# An antibody Fv against a HeH/LEM domain-containing protein

The target is the HeH/LEM domain-containing protein from Bacillales.

Target sequence: MPFNVVLAKNAKVNGKRYKSGQTAENVSDELFEELEERGLVTSHEAVENNDDKLPDYKKITADQIKEQLAKLEIDFEGVADKKDLYALLEEALKKEGE

Starting antibody Fv, with each chain numbered sequentially from its first residue: VH: EVQLVESGGGVVQPGRSLRLSCAASGFTLDEGQMHWVRQAPGRGLEWVAVIIVSIDSTHYVDSVKGRFTISRDNSKNTLYLQMNSLRAEDTAVYFCASYLRRGKKAIPYWGQGTLVTVSS VL: DIQMTQSPSSLSASVGDRVTITCRASQSIESSLNWYQQKPGKAPNLLIFAASNLQSGVPSRFSGSGSGTEFTLTISSLQPEDFAAYYCLQTYDVPQTFGQGTRLEIK

The predicted pose of the binder on its target:
Amino acid sequence: MPFNVVLAKNAKVNGKRYKSGQTAENVSDELFEELEERGLVTSHEAVENNDDKLPDYKKITADQIKEQLAKLEIDFEGVADKKDLYALLEEALKKEGE
Amino acid sequence: EVQLVESGGGVVQPGRSLRLSCAASGFTLDEGQMHWVRQAPGRGLEWVAVIIVSIDSTHYVDSVKGRFTISRDNSKNTLYLQMNSLRAEDTAVYFCASYLRRGKKAIPYWGQGTLVTVSS
Amino acid sequence: DIQMTQSPSSLSASVGDRVTITCRASQSIESSLNWYQQKPGKAPNLLIFAASNLQSGVPSRFSGSGSGTEFTLTISSLQPEDFAAYYCLQTYDVPQTFGQGTRLEIK
């Protein structure tokens, strides 16, 4: 799970130079641990990857899809077919990643 | 101002075809649902078809399956209903409608309808 | 297909009366029910969506209630402009289905 990391000192992260107090985005778990060991992290927050939220079609129920669509504020009224519900969820998650 | 304007109704013989258009203005046909609803003279409302715009999924009432096709043309901001193999019982005023939910708000729009008469 | 049974099919009432119209679904539709008003020669107009939510611009004398299989539209004090046809629509599944309608007439 990647992190957004506020740097404690001037540092180079993923080939880009940052100043103290700037945020480096999408830092990998391994790089975050390295930065922490070097005393370069002021604060961090986990970055949720929307592509990783798309559940396996066979393992999710229509009701579970409706719950996720409701959280995303996507209209599914009149749509009870699981294939259509899943397509709405896929499209909604695709738009968030843009 | 939002408008839906149906056109293409008329009198046709059974077995013939007709294409209805629904031109949208004041909003784009890029999300939500677009519906066709019909009403035979002196009768109640009957839902006919829907397109779920974001996924291009279409559904029909059983009495029109295989004969009617709902579609849209984004470049013209227009919804269509292609009606083939028309029958006397298809005689009705045909309404175009859009419907979108945003949280606890509904955003419905309706056209004024176009009359289709299927008669010998 | 989900059948919607609407009652009464017609109703005579006076201005100021309280009116109740009922729809019953052949299976649970949760709260996926809309109410429409239609005046002669006009398109339907949405009154209530998702069983109980009053549509923007609709007078507060209209209210909806119910869930599952039984739903009610109530007009608390009829006005002259309320004499019209009323329809419920289940929006739970396709094909969507209207009730057969209720014609509300002046007494």
């Amino acid at each position: 799970m990647p992190f957004n990391v506020v740097l404690a000192k001037n540092a180079k992260v993923n080939g880009k130079r940052y100043k103290s107090g700037q945020t480096a985005e999408n830092v990998s778990d391994e790089l975050f641990e390295e930065l922490e060991e070097r005393g370069l992290v002021t604060s961090h927050e986990a970055v949720e990857n929307n592509d990783d939220k798309l559940p396996d079609y066979k393992k999710i129920t229509a009701d579970q899809i409706k719950e996720q669509l409701a959280k995303l504020e996507i209209d599914f009224e009149g749509v009870a077919d699981k294939k259509d519900l899943y397509a709405l969820l896929e499209e909604a998650l695709k738009k968030e990643g843009e | 101002e939002v408008q839906l304007v149906e056109s293409g109704g008329g009198v046709v013989q059974p077995g013939r075809s007709l294409r209805l258009s629904c031109a949208a203005s004041g909003f784009t046909l890029d999300e939500g649902q677009m519906h066709w609803v019909r009403q035979a003279p002196g009768r109640g409302l009957e839902w006919v078809a829907v397109i779920i715009v974001s996924i291009d999924s279409t559904h029909y009432v059983d009495s029109v399956k295989g004969r009617f096709t709902i579609s849209r043309d984004n470049s013209k901001n227009t919804l269509y209903l292609q009606m083939n193999s028309l029958r006397a019982e298809d005689t009705a005023v045909y309404f175009c409608a859009s419907y979108l939910r945003r949280g606890k708000k509904a955003i419905p729009y309706w056209g004024q309808g176009t009359l289709v008469t299927v008669s010998s | 297909d989900i059948q919607m049974t609407q009652s009464p099919s017609s109703l005579s009432a006076s201005v100021g009366d309280r009116v109740t119209i009922t729809c019953r679904a052949s299976q649970s539709i949760e709260s996926s029910l809309n109410w429409y008003q239609q005046k002669p020669g006009k398109a339907p107009n949405l009154l209530i969506f998702a069983a109980s939510n009053l549509q923007s611009g609709v007078p507060s004398r209209f209210s909806g209630s119910g869930s599952g299989t039984e739903f009610t539209l109530t007009i608390s004090s009829l006005q002259p402009e309320d004499f019209a046809a009323y329809y419920c629509l289940q929006t739970y599944d396709v094909p969507q289905t209207f009730g057969q309608g209720t014609r509300l007439e002046i007494k």

Every structure and every binding effect described here was computed, and none was measured in a laboratory.

## Heavy S57 and the target's D84

Trial 1 combined heavy S57F (CDR-H2), heavy R101H (CDR-H3) and light T91R (CDR-L3). It was expected to be a weaker binder than the incumbent, meaning the best design so far, which here was the starting design. Heavy S57 had hydrogen-bonded to target D84, and F57 made only slight contact there. Heavy R101 had packed on target D75 and formed a salt bridge with target E77; H101 kept little more than a brush with D75. Light R91 still packed on E77 and kept the backbone pairing with target G78, but the hydrogen bond from T91 to E77 was gone. The binder also shifted on the target, so the loss cannot be pinned on one mutation. A likely contributor was the loss of polar and charged partners for D84 and E77. The starting design stayed the incumbent.

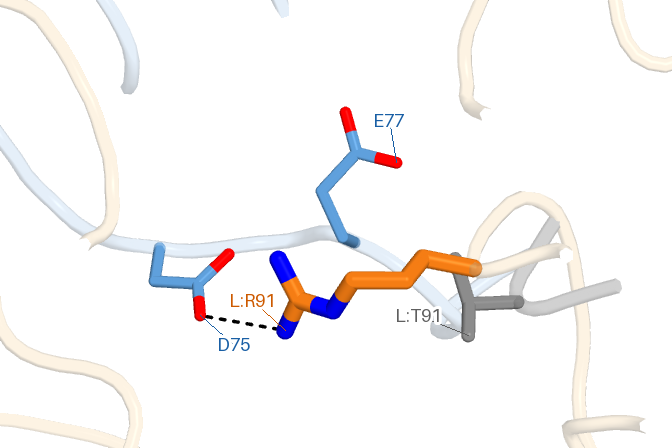
Light T91R near target D75 and E77, with the old side chain gray, the new one orange and the target blue. Here and below, any dashes link polar atoms that lie close in one sampled model; some don't hold up in repeat predictions, and the text doesn't count them.

Trial 2 paired heavy S57Y with light N34S (CDR-L1). The pair was expected to be a much weaker binder than the unchanged incumbent. S57 was the hydrogen-bonding partner of target D84, while light N34 made only marginal contact with target E77. The variant's bound structure could not be modelled reliably, so its new contacts are unknown. Tyrosine is far bulkier than serine, and it may not have fitted beside D84, though light N34S could also have contributed.

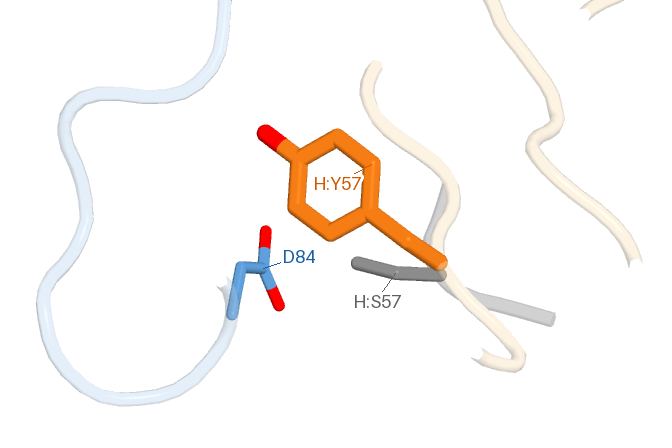
Heavy S57Y near target D84, with the variant laid onto the earlier design's pose.

Trial 3 joined heavy S54T and heavy S57D, both in CDR-H2. A weaker binder was expected, and the incumbent was kept. Heavy S54 had only grazed target L88 and E91, whereas S57 hydrogen-bonded to D84. There was no dependable model of the new contacts. One plausible reason is that S57D set a negative charge near the negative charge of D84; what S54T did remains open.

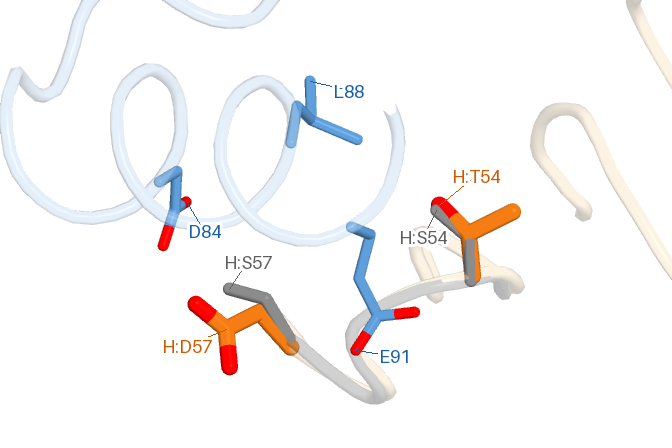
Heavy S57D and heavy S54T near target D84, L88 and E91.

## The hydrophobic residues of CDR-H2 and their surroundings

Trial 4 brought together heavy I55F, heavy R101W and light Y92W (CDR-L3). Against the same incumbent, this was expected to be a much weaker binder. Heavy I55 had packed on target D84, A87 and L88, and heavy R101 supplied the salt bridge to E77. Light Y92 lay at the edge, near target K66, G78, V79 and A80. The variant's pose was too uncertain to read. Replacing arginine with tryptophan removed a positive charge that had paired with E77, which probably hurt, but the two other bulky aromatics were not tested separately.

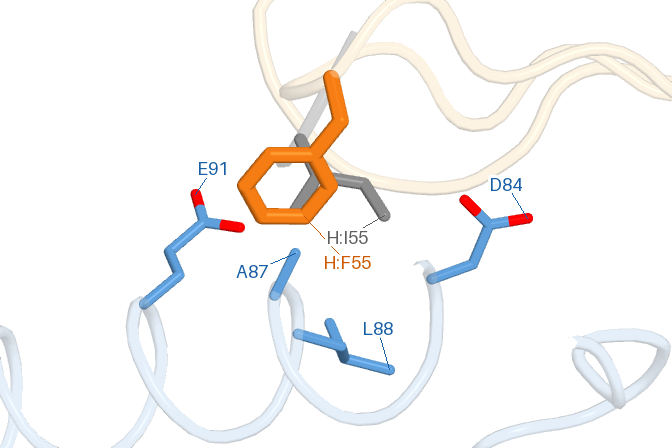
Heavy I55F near target D84, A87, L88 and E91.

Trial 5 made heavy I52Y (CDR-H2), heavy Y99F and heavy P108A (both CDR-H3). The result was expected to be a weaker binder, leaving the incumbent in place. Heavy I52 had packed on target V79, and heavy Y99 had both packed on and hydrogen-bonded to E77. Heavy P108 had no lasting contact with the target. The new contacts could not be resolved. Phenylalanine lacks tyrosine's hydroxyl, so the polar link to E77 was probably lost, while the part played by I52Y is unclear.

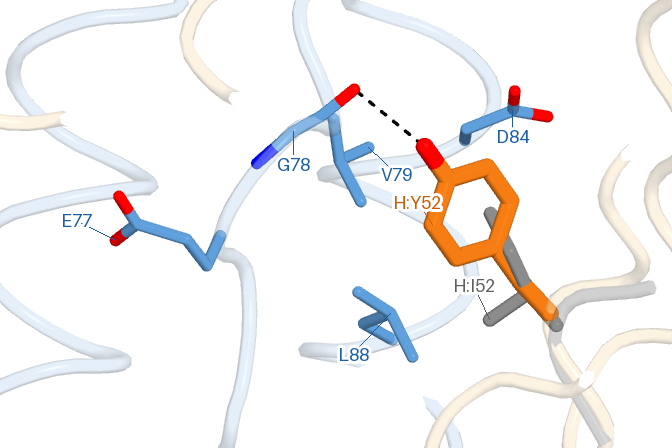
Heavy I52Y near target E77, G78, V79, D84 and L88.

Trial 6 tested heavy S57N, heavy R101N and light Y92H together. This too was expected to be a weaker binder than the incumbent, which did not change. Heavy S57 bonded to target D84, heavy R101 bridged to E77, and light Y92 touched its target neighbors only lightly. No trustworthy bound model was available for the variant. Asparagine is polar but uncharged, so R101N would have given up the charge pairing with E77, a reasonable partial explanation. Nothing here shows whether S57N was harmful on its own.

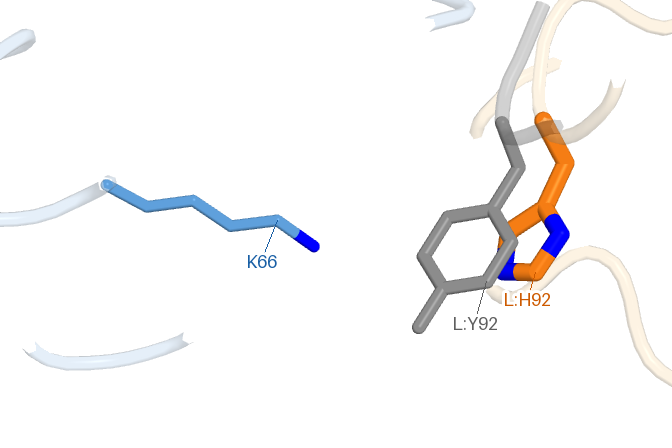
Light Y92H near target K66.

## CDR-H1 and the tip of CDR-H2, around L88 and E91

Trial 7 combined heavy E31F (CDR-H1) with heavy S54P (CDR-H2). The pair was expected to be a stronger binder, and it became the incumbent. Heavy E31 had made no lasting contact, while F31 packed on target I74, L88, E91 and A92. Heavy S54 had only grazed L88 and E91, and P54 now packed on E91. Heavy I52 gained contact with L88, although heavy Y99 lost its hydrogen bond to E77. The added hydrophobic surface probably outweighed that loss, but the trial does not divide the credit.

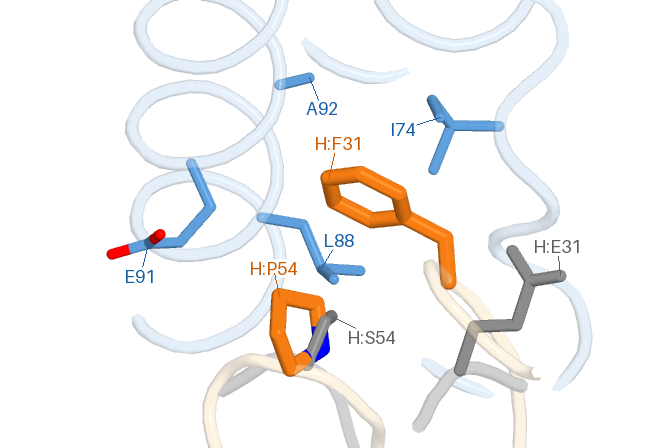
Heavy E31F and heavy S54P near target I74, L88, E91 and A92.

Trial 8 introduced heavy I55F, light S32Q (CDR-L1) and light T91G into the new incumbent. It was expected to be a much weaker binder, so the incumbent stood. Heavy I55 still packed on target D84, A87 and L88. Light S32 and light T91 each hydrogen-bonded to E77, and T91 also paired through its backbone with G78. The variant's contacts could not be modelled with confidence. Glycine has no side chain to replace threonine's bond to E77, which may explain part of the drop.

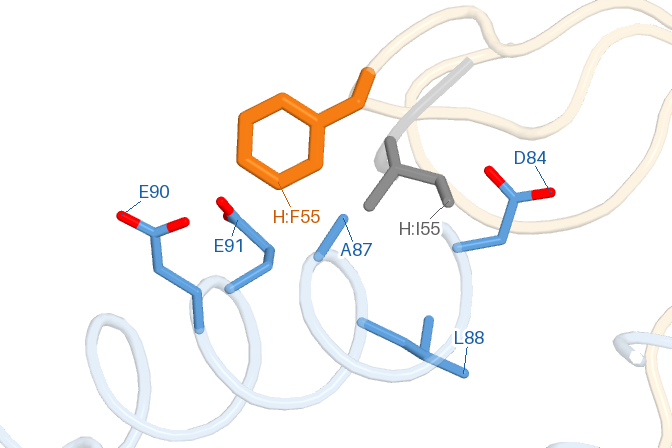
Heavy I55F near target D84, A87, L88, E90 and E91.

Trial 9 returned heavy 54 to serine with P54S and added heavy P108A. It was expected to be a weaker binder than the incumbent, which was retained. S54 fell back to slight contact with target L88 and E91, and heavy F31 lost its packing on I74, L88 and E91. Heavy Y99 regained its contact with E77, yet this did not compensate. Position 108 touched the target in neither design, so the smaller hydrophobic surface at 54 and 31 is the likelier cause, although P108A could have acted indirectly.

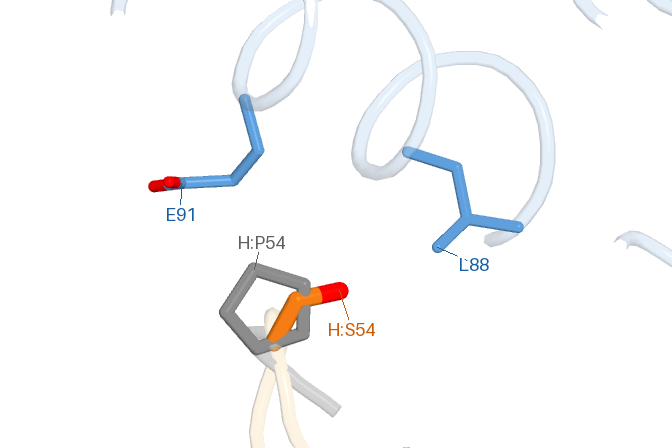
Heavy P54S near target L88 and E91.

## Heavy I55 and the edges of the interface

Trial 10 paired heavy I55V with light Y92F. Despite the modest changes, it was expected to be a much weaker binder, and the incumbent remained. Heavy I55 packed on target D84, A87 and L88; light Y92 lay lightly against G78, V79 and A80. The variant's pose was unreliable. Valine is hydrophobic but smaller than isoleucine, so it may have filled this site less well. Light Y92F also removed a hydroxyl, and its share cannot be separated.

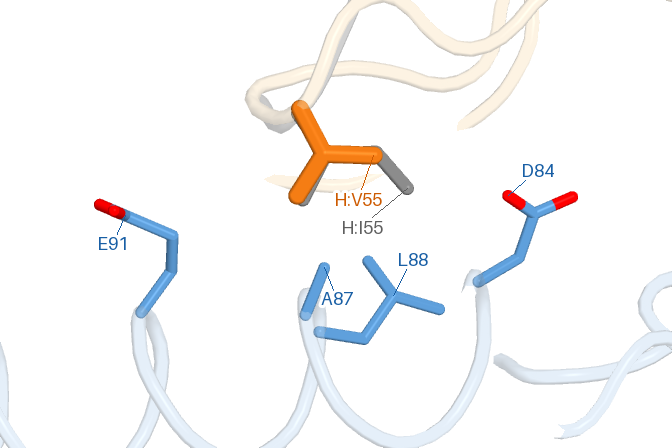
Heavy I55V near target D84, A87, L88 and E91.

Trial 11 combined heavy D30G (CDR-H1) with light D93E (CDR-L3). It was expected to bind about as well as the incumbent, which was kept. Heavy D30 had made slight contact with target K95, and G30 made none that lasted. Light D93 had packed on target A80, whereas E93 only skimmed G78 and A80. These small losses at the periphery fit the lack of a clear change.

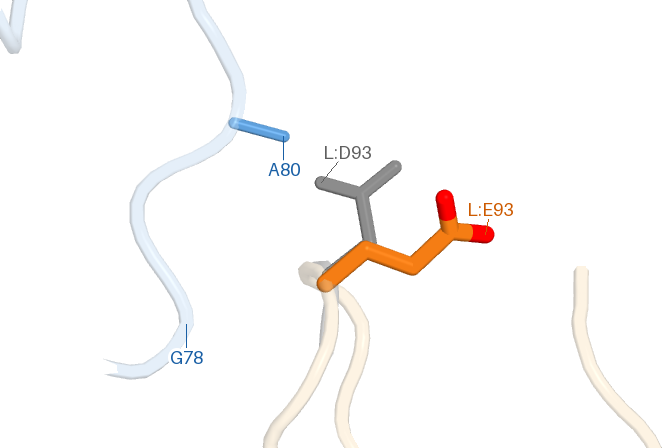
Light D93E near target G78 and A80.

## CDR-H3 facing D75 and E77

Trial 12 made heavy Y99K (CDR-H3) and light V94S (CDR-L3). It was expected to be a stronger binder and replaced the incumbent. In the previous incumbent, heavy Y99 had no lasting contact; K99 formed salt bridges with target D75 and E77. Light V94 had only grazed G78, while S94 hydrogen-bonded to the backbone of G78 and also paired with it backbone to backbone. Light N34 gained a hydrogen bond to E77, and heavy R101 lost a backbone hydrogen bond to D75. Lysine's positive charge suits these two acids, but light V94S may share the credit.

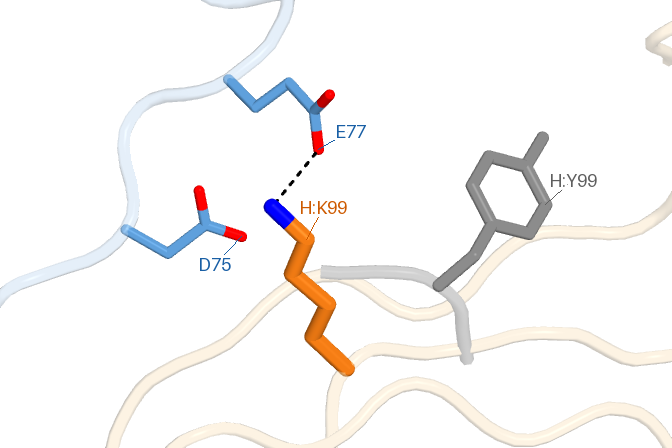
Heavy Y99K near target D75 and E77.

Trial 13 paired heavy Q33K (CDR-H1) with heavy K99H. It was expected to be a much weaker binder, and the incumbent was unchanged. K33 kept the hydrogen bond to the backbone of target E77 and added a salt bridge with D75. H99, however, lost both of K99's salt bridges and made only slight contact with D75. Heavy R101 regained its packing on D75 and its salt bridge with E77, while light N34 lost its bond to E77. With charge pairs both lost and gained, the contacts do not fully explain so large a drop.

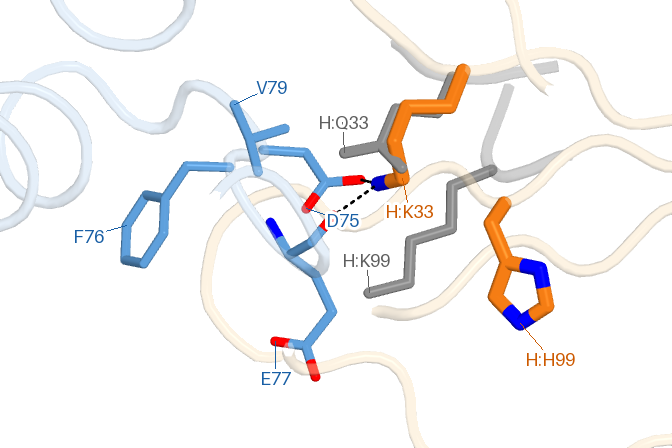
Heavy Q33K and heavy K99H near target D75, F76, E77 and V79.

Trial 14 combined heavy D30Y, heavy P54F and light D93E. A much weaker binder was expected, and the incumbent held. Y30 packed on target D75, and F54 packed on L88, E91 and K95, more residues than P54 had reached. But the binder shifted, and heavy F31 lost its packing on L88, E91 and A92. Light E93 made only slight contact with A80 and D81. The bulk of the new aromatics may have forced the shift, at F31's expense.

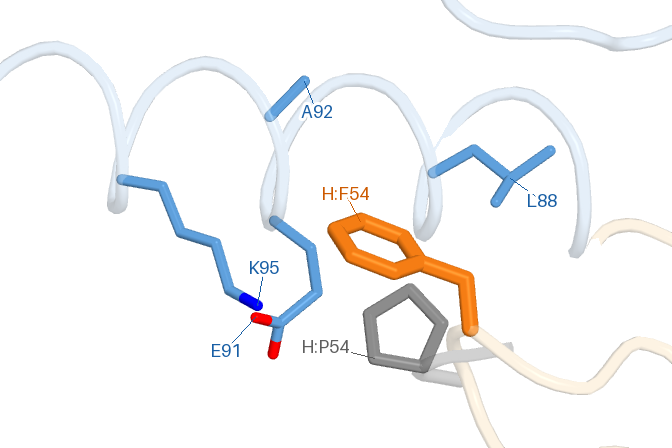
Heavy P54F near target L88, E91, A92 and K95.

Trial 15 joined heavy K99E with light S94V. It was expected to be a weaker binder than the incumbent, which was kept. E99 lost the salt bridges to target D75 and E77, and V94 lost its hydrogen bonds to G78. The bond from light N34 to E77 also disappeared. Heavy R101 again bridged to E77, but without making up the difference. Placing a negative charge near two acids was probably unfavorable, though light S94V came with it.

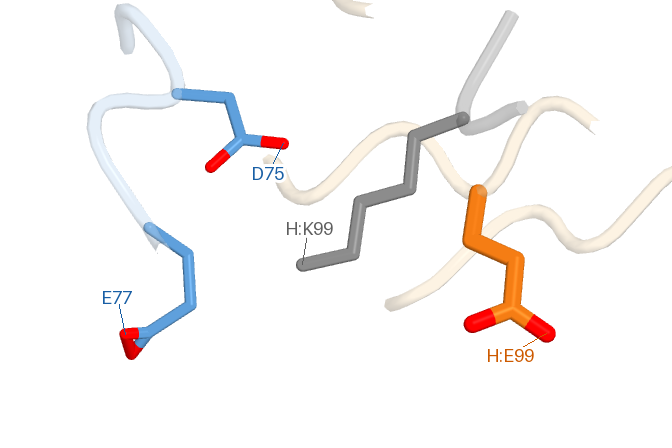
Heavy K99E near target D75 and E77.

## From D84 and L88 across to E73

Trial 16 paired heavy I55S with light N34D. It was expected to be a much weaker binder, so the incumbent stayed. Heavy I55 had packed on target D84, A87 and L88, and light N34 had hydrogen-bonded to E77. The new contacts could not be modelled reliably. Serine is small and polar, a poor substitute for isoleucine's hydrophobic bulk, while N34D put a negative charge near E77. Either change could have contributed.

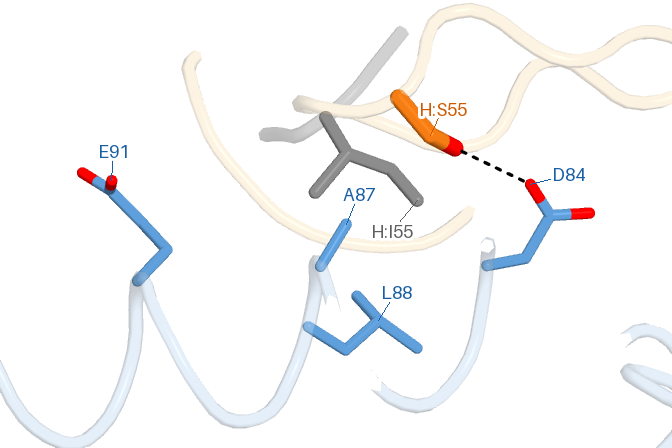
Heavy I55S near target D84, A87, L88 and E91.

Trial 17 combined heavy I52L (CDR-H2) with heavy R101I and heavy K104N (both CDR-H3). It was expected to be a stronger binder and became the incumbent. Heavy I52 had packed on target V79 and L88; L52 packed on V79 and D84. With K99 already bridging to D75 and E77, heavy R101 had only grazed E73, whereas I101 packed on E73 and D75. Heavy K104 gave up a slight contact with E73, and heavy F31 lost its packing on L88. The extra hydrophobic contact from I101 may have helped, but the three mutations were not separated.

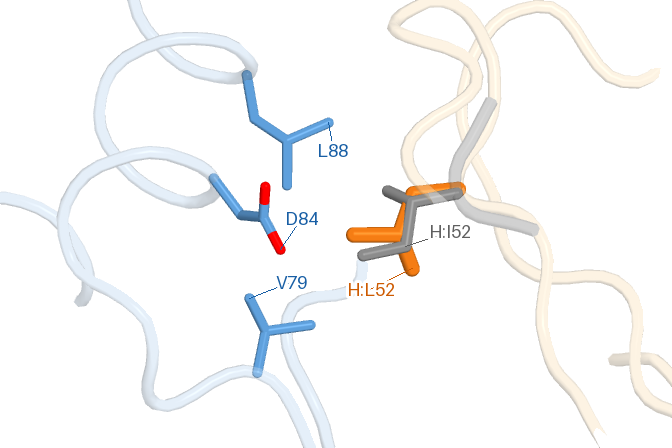
Heavy I52L near target V79, D84 and L88.

## The complete interface

The design from trial 17 was the overall best, and it was expected to be a much stronger binder than the starting design. Confidence in its modelled interface was only moderate.

Final design: VH: EVQLVESGGGVVQPGRSLRLSCAASGFTLDFGQMHWVRQAPGRGLEWVAVILVPIDSTHYVDSVKGRFTISRDNSKNTLYLQMNSLRAEDTAVYFCASKLIRGNKAIPYWGQGTLVTVSS VL: DIQMTQSPSSLSASVGDRVTITCRASQSIESSLNWYQQKPGKAPNLLIFAASNLQSGVPSRFSGSGSGTEFTLTISSLQPEDFAAYYCLQTYDSPQTFGQGTRLEIK

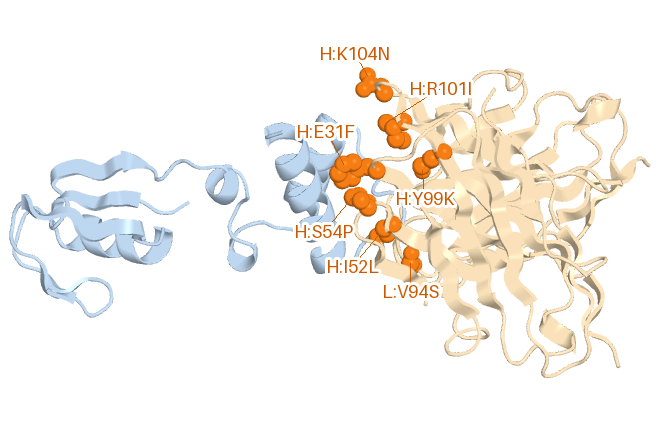
The whole final complex, with the target pale blue, the binder pale orange and side chains that differ from the start shown as orange spheres.

## What this target wants from a binder

The predictions favor isoleucine at heavy 55, packed on target D84, A87 and L88. Phenylalanine, valine and serine there all came with large predicted losses, always alongside other mutations. Beside it, heavy 57 is best left as a small serine bonded to D84; phenylalanine, tyrosine, aspartate and asparagine all appeared in weaker combinations. Heavy 52 suits a hydrophobic side chain, with leucine in the best design.

Around target I74, E91 and A92, the predictions favor F31 with P54 on the heavy chain. Reverting P54 to serine cost F31 much of its packing, and the trial with phenylalanine at 54 also disturbed F31.

The acids D75 and E77 call for a positive charge, best supplied by heavy K99; histidine and glutamate there came with predicted losses. Heavy R101 did that job in the starting design, so its replacement by isoleucine is supported only with K99 in place. Heavy Q33 is worth keeping, since adding a second lysine there brought no predicted benefit.

On the light chain, T91 and N34 are best kept for their bonds to E77, and S94 for its bonds to G78. Light D93 seems more tolerant. The main things to avoid are negative charge facing D75, E77 or D84, and added bulk at heavy 55 or 57. Because most mutations were tried in combination, these preferences are best tested one position at a time.